Fitting a minibinder to phosphopantetheine adenylyltransferase

A protein surface that mixes acids, bases and greasy side chains poses an awkward chemical problem: a partner must cover it without leaving polar groups stranded away from water. This site on phosphopantetheine adenylyltransferase from Alkalibacterium, an enzyme of coenzyme A biosynthesis, is such a surface.

Target sequence: MKRALFAGSFDPLTYGHLDIIERASKLTDELIIVVSASTKKTYLFTDQERLEMINNSLKDRGIVNCQAIVYDGLTVEVARNYDVDILIRAIRSVKDFEYERDIANLNAIQDEKIETLCFFSEPKYQHISSTMVKEIAYYGGNVGQLIPPYVEKNLKKAMKQGDV

The starting minibinder, 89 residues long: GDAIADLLIEYAEAVDFPDEDDRERVIELVREWAEGGDPDEVLAEVLRYAPDPESARYIARAFVMAQDDDREFDGEQLLRGAIEEARSQ

Predicted starting complex, target first:
Amino acid sequence: MKRALFAGSFDPLTYGHLDIIERASKLTDELIIVVSASTKKTYLFTDQERLEMINNSLKDRGIVNCQAIVYDGLTVEVARNYDVDILIRAIRSVKDFEYERDIANLNAIQDEKIETLCFFSEPKYQHISSTMVKEIAYYGGNVGQLIPPYVEKNLKKAMKQGDV
Amino acid sequence: GDAIADLLIEYAEAVDFPDEDDRERVIELVREWAEGGDPDEVLAEVLRYAPDPESARYIARAFVMAQDDDREFDGEQLLRGAIEEARSQ
């Protein structure tokens, strides 16, 4: 059984993330999606809200071999706990490659059994980030092509509560 | 933000500095950045006191990642790995 792991903040989940999740899920028996819980960082969405947006979007896409969890700590710790051999990363740009190589090398030092697989983002998703989505939504812009429908609903609700 | 600043200080404490004044300067600069200092100015100054090219690279990458909210988690993971590596040596 090949298990893979894809970790991130997902604040919120975007089509860029879903592209990677869907592609990785087709290459592995199980994909663990790790939602970062950081007590020192303020996210727009709570841990539970981010988990719900992921789970709803997986269900909407019919992706059945993915499990989403919240974790505070090193990705390699989760990999050990879930018997994961493969870390999934996404590269959106050339500068990401150097960052991902350093992260992969440090992870391999911690556990030599862990292999990092980097996916190139599809061109239409390469410029999508959670920060960009939040900024567009804050100014009332259209985010419907950037994030799944359930995520868009929650983001619009959050922006109404934060209206100036 | 604050999480990367804390990890940078932890890294500076873990890595071997030939000159302890340089370690103290790096920690001071990271705190200045955490209190609202200009990240580009602080990074340029921090790199002058980094103890070796590998440490300089990890510090620089963590600083750049911290300024991108979508990469801050990755910067934290990079620094946690670097701290573990430094402590094992």

Each step compares a variant with the baseline, meaning the best design so far. Nothing here is measured: the structures are predicted, and every statement about binding is inferred from them.

Step 1. What does p.Asp6Gly do in the binder's first helix, where the aspartate only grazes target Lys40?

Prediction: Affinity is expected to stay about the same. Glycine makes no lasting target contact, so the brush with Lys40 probably counts for little. The baseline keeps Asp6.

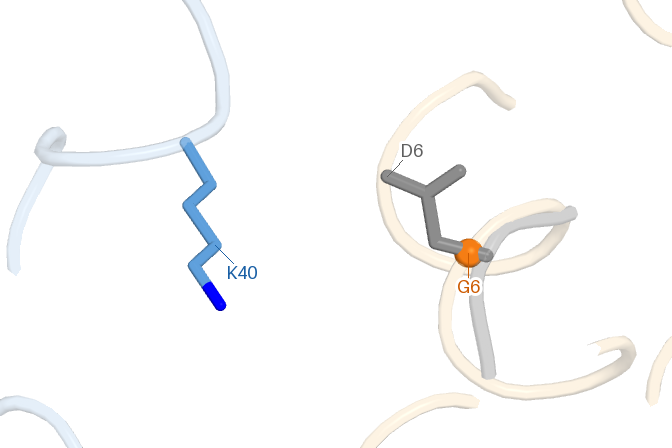
The p.Asp6Gly swap near target Lys40, with the old side chain in gray, the new residue in orange and the target in blue. Dashes in these pictures mark polar contacts in a single prediction; the text goes by what most predictions agree on, which may be fewer bonds.

Step 2. Binder Gln77, in helix 5, hydrogen bonds to target Thr75 and to the backbone of Gly73 and Thr75. How does p.Gln77Glu fare?

Prediction: Binding is predicted to change little, and Gln77 stays. Glutamate keeps the bond to the Thr75 side chain but loses those to the backbone, while binder Arg71 parts from target Glu100 and Arg89. The backbone bonds appear dispensable here.

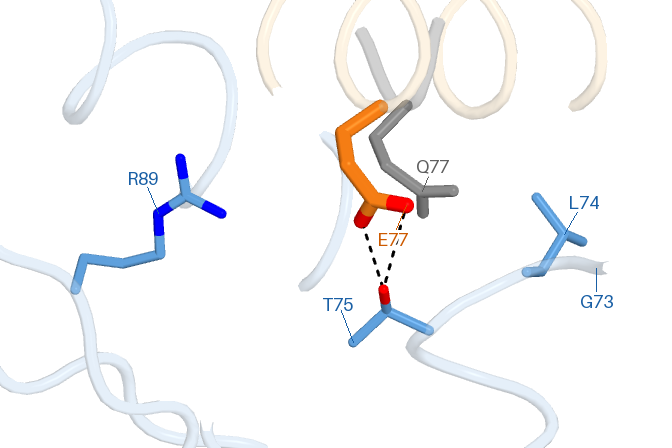
The p.Gln77Glu swap with target Gly73, Leu74, Thr75 and Arg89.

Step 3. In a binder loop, Asp70 hydrogen bonds to target Ser129 and Thr131 and to the backbone of Ser130 and Thr131. What follows from p.Asp70Ser?

Prediction: The swap is expected to reduce affinity, so Asp70 remains. The variant cannot be placed on the target with confidence, leaving its contacts unknown. A short, neutral hydroxyl probably cannot replace a carboxylate that accepts hydrogen bonds from several directions.

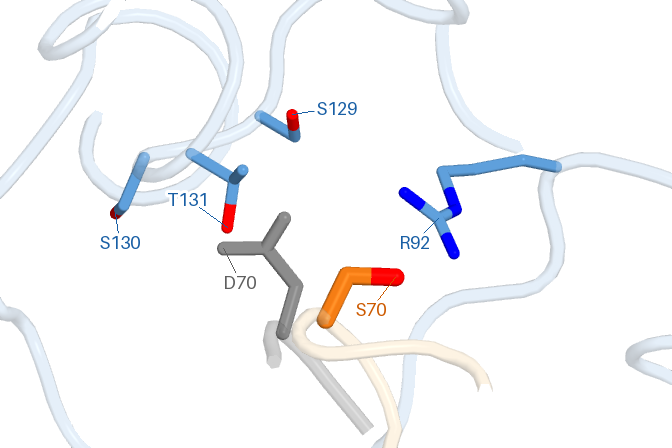
The p.Asp70Ser swap with target Arg92, Ser129, Ser130 and Thr131.

Step 4. What happens when p.Phe73Tyr adds a hydroxyl to the binder's helix 5 ring that rests against target Ala7, Gly8 and Ser36?

Prediction: No real shift in affinity is expected. Tyrosine keeps that packing and adds a hydrogen bond to target Thr75, which may only repay the cost of taking the hydroxyl out of water. Phe73 is retained.

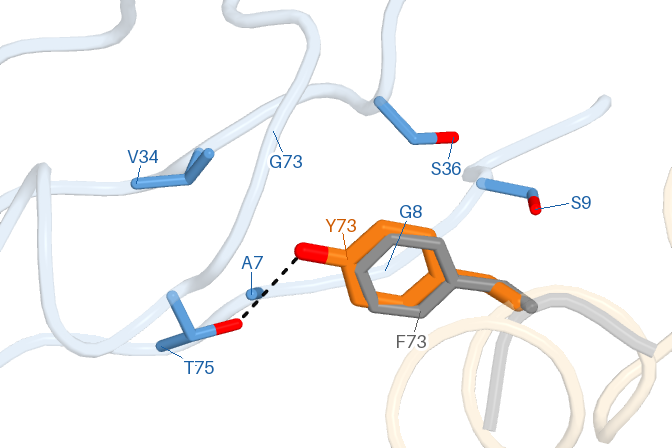
The p.Phe73Tyr swap with target Ala7, Gly8, Ser36 and Thr75.

Step 5. Farther along helix 5, binder Glu85 lies against target Leu106. What is the effect of p.Glu85Val?

Prediction: This swap is predicted to improve binding, and Val85 joins the baseline. Valine touches both Leu106 and Ile109 on the target helix. A branched hydrocarbon likely suits this greasy patch better than a charged side chain does.

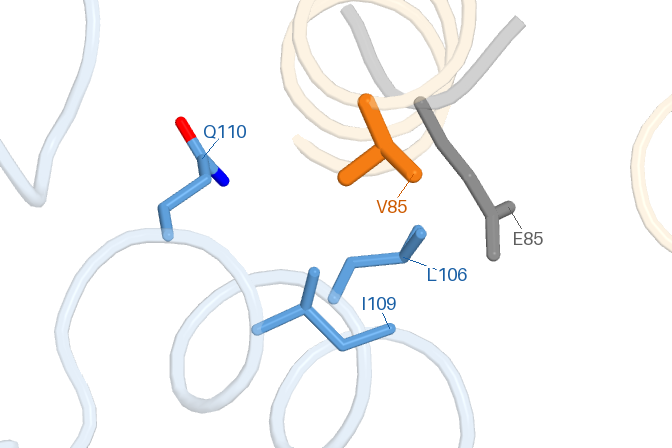
The p.Glu85Val swap with target Leu106, Ile109 and Gln110.

Step 6. Binder Phe73 covers target Ala7, Gly8 and Ser36, while Val85 covers Leu106 and Ile109. What if p.Phe73Asn and p.Val85Asn come together?

Prediction: The pair is predicted to impair binding, and neither is kept. Asn73 trades the ring's packing for a hydrogen bond to target Ser9, and Asn85 touches only Ile109. Among other shifts, binder Glu72 loses its salt bridge to target Lys41. Lost nonpolar contact is a plausible cause, but the blame cannot be assigned to either swap.

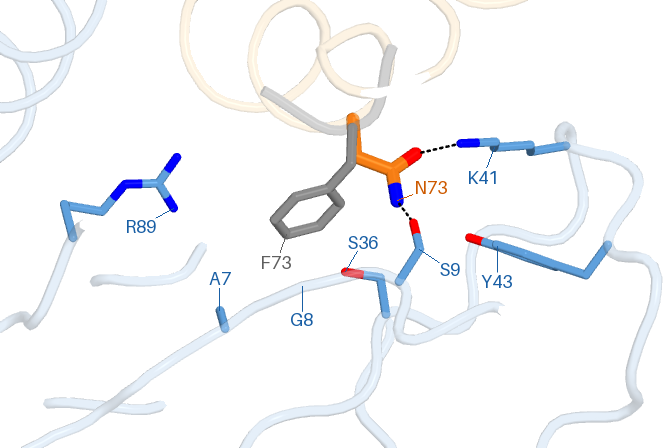
The p.Phe73Asn swap with target Ala7, Gly8, Ser9, Ser36 and Lys41.

Step 7. Binder loop residue Arg71 forms a salt bridge with target Asp96, leans on Tyr99 and sits near the like charge of Arg92. How does p.Arg71Lys compare?

Prediction: The two are expected to bind about equally, and Arg71 stays. Lysine has the same charged neighbors but loses the Tyr99 contact, which seems to contribute little.

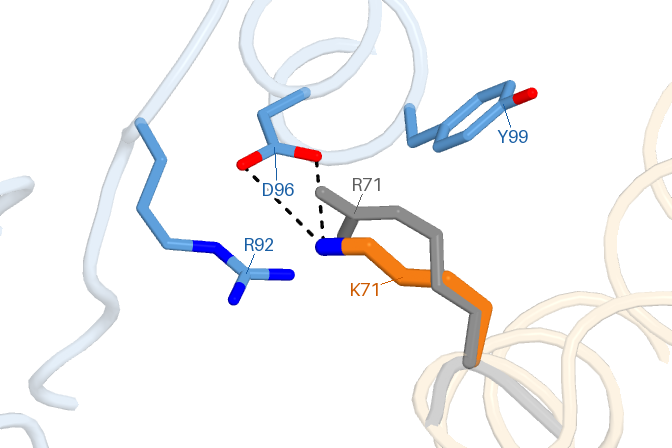
The p.Arg71Lys swap with target Arg92, Asp96 and Tyr99.

Step 8. What comes of p.Asp2Asn, at a position in binder helix 1 with no lasting target contact?

Prediction: Modelled binding holds level. Asparagine also stays clear of the target, so the lost charge probably goes unfelt at the interface. The baseline is unchanged.

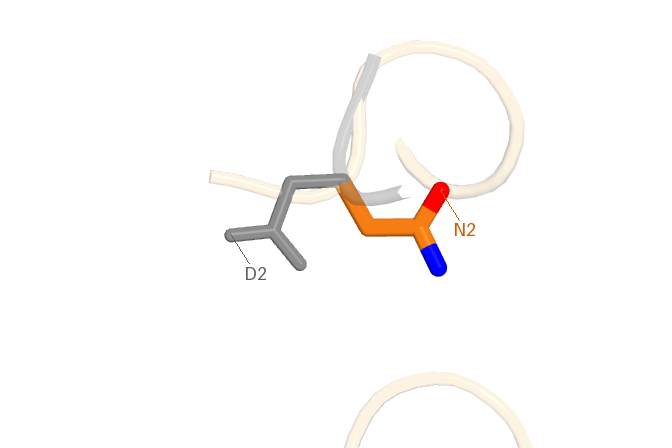
The p.Asp2Asn swap, with no target residue near enough to draw.

Step 9. Binder Phe73 still rests on target Ala7, Gly8 and Ser36. How does p.Phe73Tyr behave with Val85 in place?

Prediction: Again, affinity is expected to be similar, and Phe73 remains. Tyrosine covers the same residues, this time without bonding to Thr75. Both tyrosine variants suggest that the ring matters more than the hydroxyl.

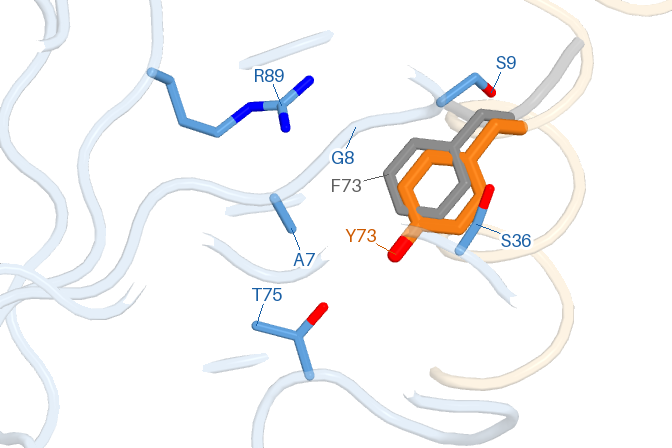
The p.Phe73Tyr swap with target Ala7, Gly8, Ser9, Ser36 and Thr75.

Step 10. Val46, in binder helix 3, has no regular partner on the target. What does p.Val46Ile bring?

Prediction: Binding is predicted to be much as before. Isoleucine finds no partner either, and its extra carbon is apparently tolerated. The baseline keeps Val46.

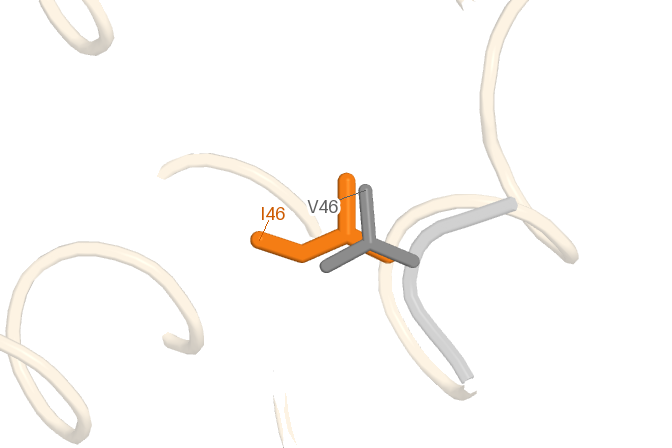
The p.Val46Ile swap, with no target residue within drawing range.

Step 11. Binder loop residue Asp69 only brushes target Lys41 and Thr131. What happens when p.Asp69Glu lengthens it?

Prediction: Expected affinity hardly moves, so Asp69 stays. Glu69 makes a backbone hydrogen bond with Lys41 and a hydrogen bond to Thr131, while binder Asp70 stops packing against target Ser129. The gains may be offset by that loss or by the cost of ordering a longer side chain.

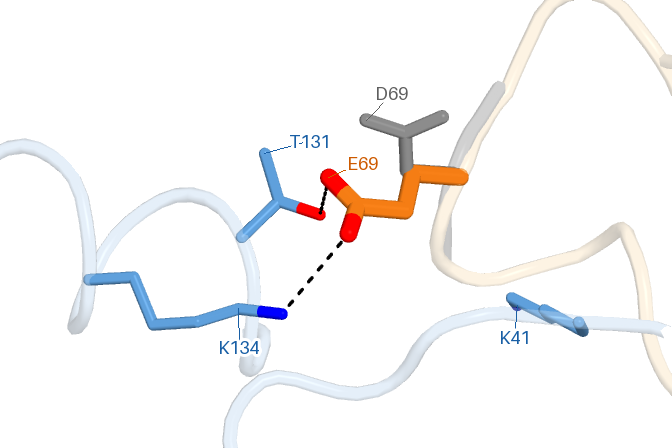
The p.Asp69Glu swap with target Lys41, Thr131 and Lys134.

Step 12. From helix 5, binder Leu78 nestles against target Asp102, Ile103 and Leu106. How does the interface take p.Leu78Val?

Prediction: Valine is expected to reduce affinity, and Leu78 is kept. Val78 reaches only Leu106, and other contacts shift, with binder Val85 losing its hold on that same residue. Valine is probably too short to fill the space, and it is also less at home in a helix than leucine.

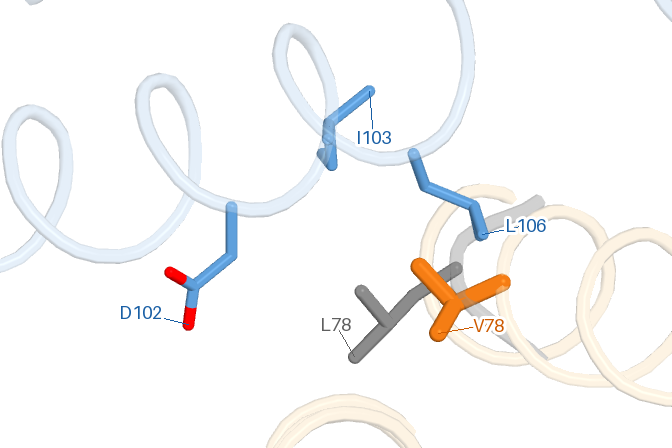
The p.Leu78Val swap with target Asp102, Ile103 and Leu106.

Step 13. In binder helix 4, Ala60 makes no lasting target contact. Its neighbor Arg61 lies across target Glu98, Tyr99 and Asp102, forming salt bridges with the acids but sitting near positive Arg101. What do p.Ala60Thr and p.Arg61His do together?

Prediction: Together they are expected to enhance affinity, and both enter the baseline. Thr60 stays off the target, while His61 preserves the packing and replaces the salt bridges with a hydrogen bond to Asp102. A compact, mostly neutral ring may ease repulsion from Arg101, though neither swap is tested alone.

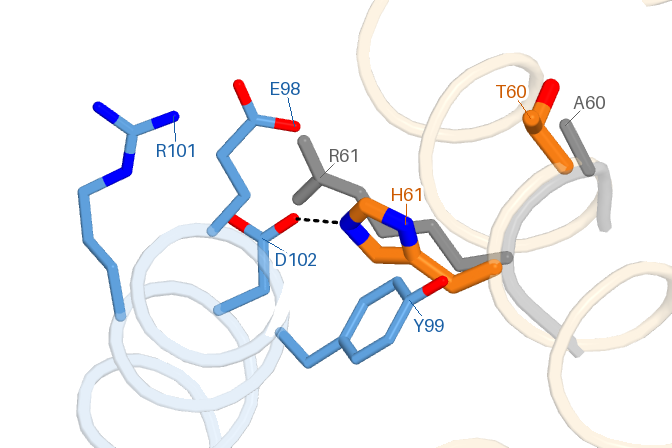
The p.Arg61His and p.Ala60Thr swaps with target Glu98, Tyr99, Arg101 and Asp102.

Step 14. Binder Ala82, in helix 5, sits against target Leu106. What does the added bulk of p.Ala82Val do?

Prediction: It is predicted to impair binding, so Ala82 stays. Although larger, valine only skims Leu106. Binder His61 loses its packing against target Asp102, and Asp70 its bond to the Ser130 backbone, while new salt bridges appear elsewhere. The branched side chain may nudge the binder out of a close fit.

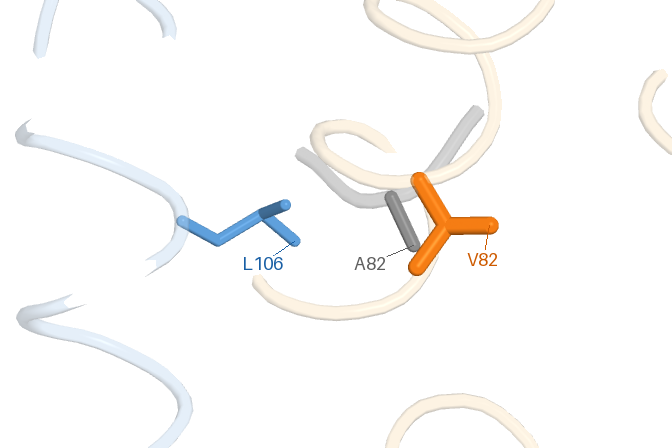
The p.Ala82Val swap with target Leu106.

Step 15. In this baseline, binder Arg71 pairs with target Asp96 and Glu100 and lies near Arg89 and Arg92. What results from trimming it with p.Arg71Ala?

Prediction: Little difference in binding is predicted, even though alanine has no lasting target contact. Arginine's attraction to the acids may roughly cancel its repulsion from the bases. Arg71 remains.

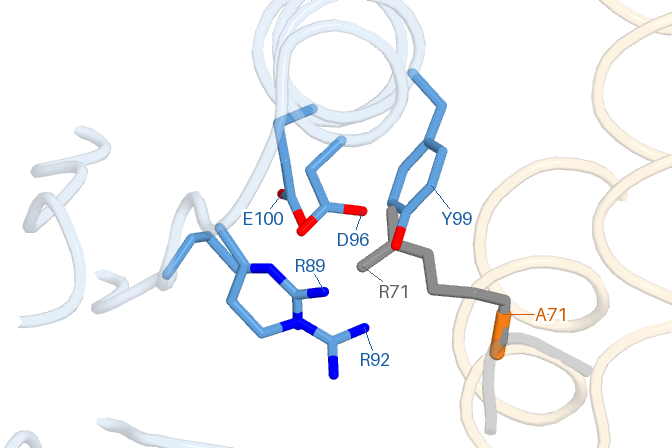
The p.Arg71Ala swap with target Arg89, Arg92, Asp96, Tyr99 and Glu100.

Step 16. How does p.Tyr58Met fare in binder helix 4, where the tyrosine spans target Asp102 and Leu106?

Prediction: The change is expected to reduce affinity and is not carried forward. Methionine touches Asp102 but misses Leu106, and binder Glu84 loses contact with target Gln110. A broad, rigid ring likely covers this stretch of helix better than a flexible chain.

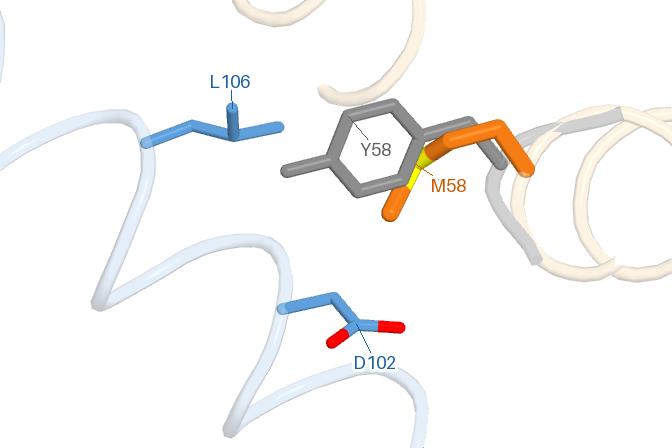
The p.Tyr58Met swap with target Asp102 and Leu106.

Step 17. Also in helix 4, binder Val64 makes only glancing contact with target Tyr99. What changes with p.Val64Met?

Prediction: Computed binding is about even, and Val64 stays. Methionine likewise just grazes Tyr99. Elsewhere, binder Asp69 gains a backbone hydrogen bond with target Lys41, and His61 loses packing against Asp102. Extra nonpolar reach seems to offer little here.

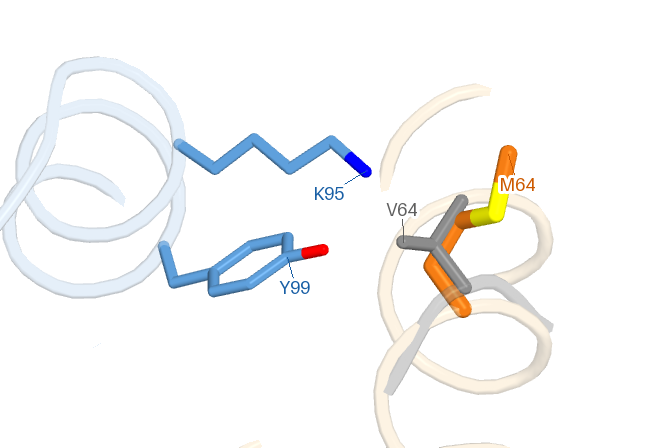
The p.Val64Met swap with target Lys95 and Tyr99.

Step 18. What if the same binder valine, at the edge of target Tyr99, becomes an acid through p.Val64Glu?

Prediction: Glutamate is predicted to improve binding and joins the baseline. It forms a salt bridge with target Lys95 and a hydrogen bond to Tyr99, although binder His61 and Glu84 lose packing against Asp102 and Gln110, respectively. Since methionine makes no clear difference, the gain probably comes from polar pairing more than from length.

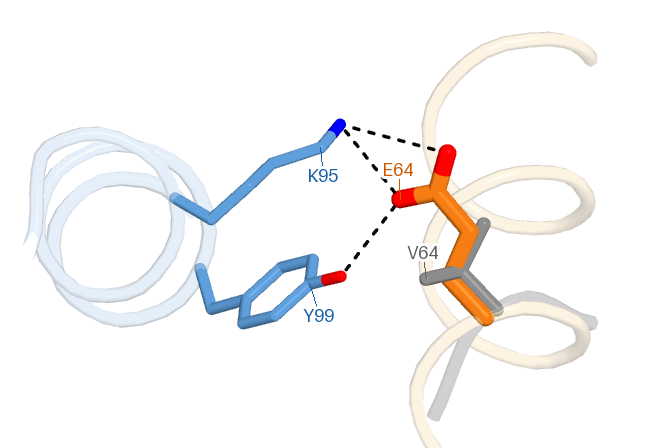
The p.Val64Glu swap with target Lys95 and Tyr99.

The best design of the series carries p.Ala60Thr, p.Arg61His, p.Val64Glu and p.Glu85Val. It is predicted to bind far better than the start, and its interface is modelled with confidence.

Its sequence: GDAIADLLIEYAEAVDFPDEDDRERVIELVREWAEGGDPDEVLAEVLRYAPDPESARYITHAFEMAQDDDREFDGEQLLRGAIEVARSQ

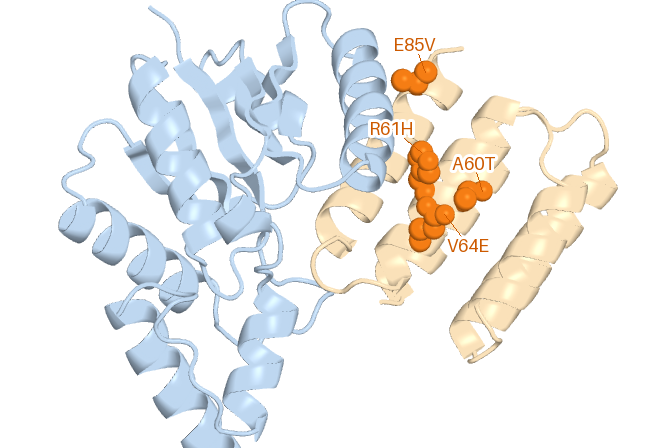
The whole final complex, with the target in pale blue, the binder in pale orange and side chains that differ from the start as orange spheres.

What does this target want from a binder? Around target Ile103, Leu106 and Ile109, the predictions favor nonpolar contact of well-matched size: a tyrosine ring at binder position 58, leucine at 78, a small alanine at 82 and valine at 85. At binder position 73, either phenylalanine or tyrosine serves against target Ala7, Gly8 and Ser36.

In the polar regions, the predictions favor binder Asp70 against target Ser129 to Thr131, and Glu64 beside target Lys95 and Tyr99. They also favor His61 facing target Asp102, at least when it comes with Thr60. Binder positions 69, 71 and 77 tolerate the swaps tried, as do the outlying positions 2, 6 and 46, and an added hydrogen bond does not by itself promise a gain.

The changes to avoid, according to the predictions, are replacing the acid at 70 with serine, shortening Leu78, enlarging Ala82, exchanging the ring at 58 for methionine, and making positions 73 and 85 polar together.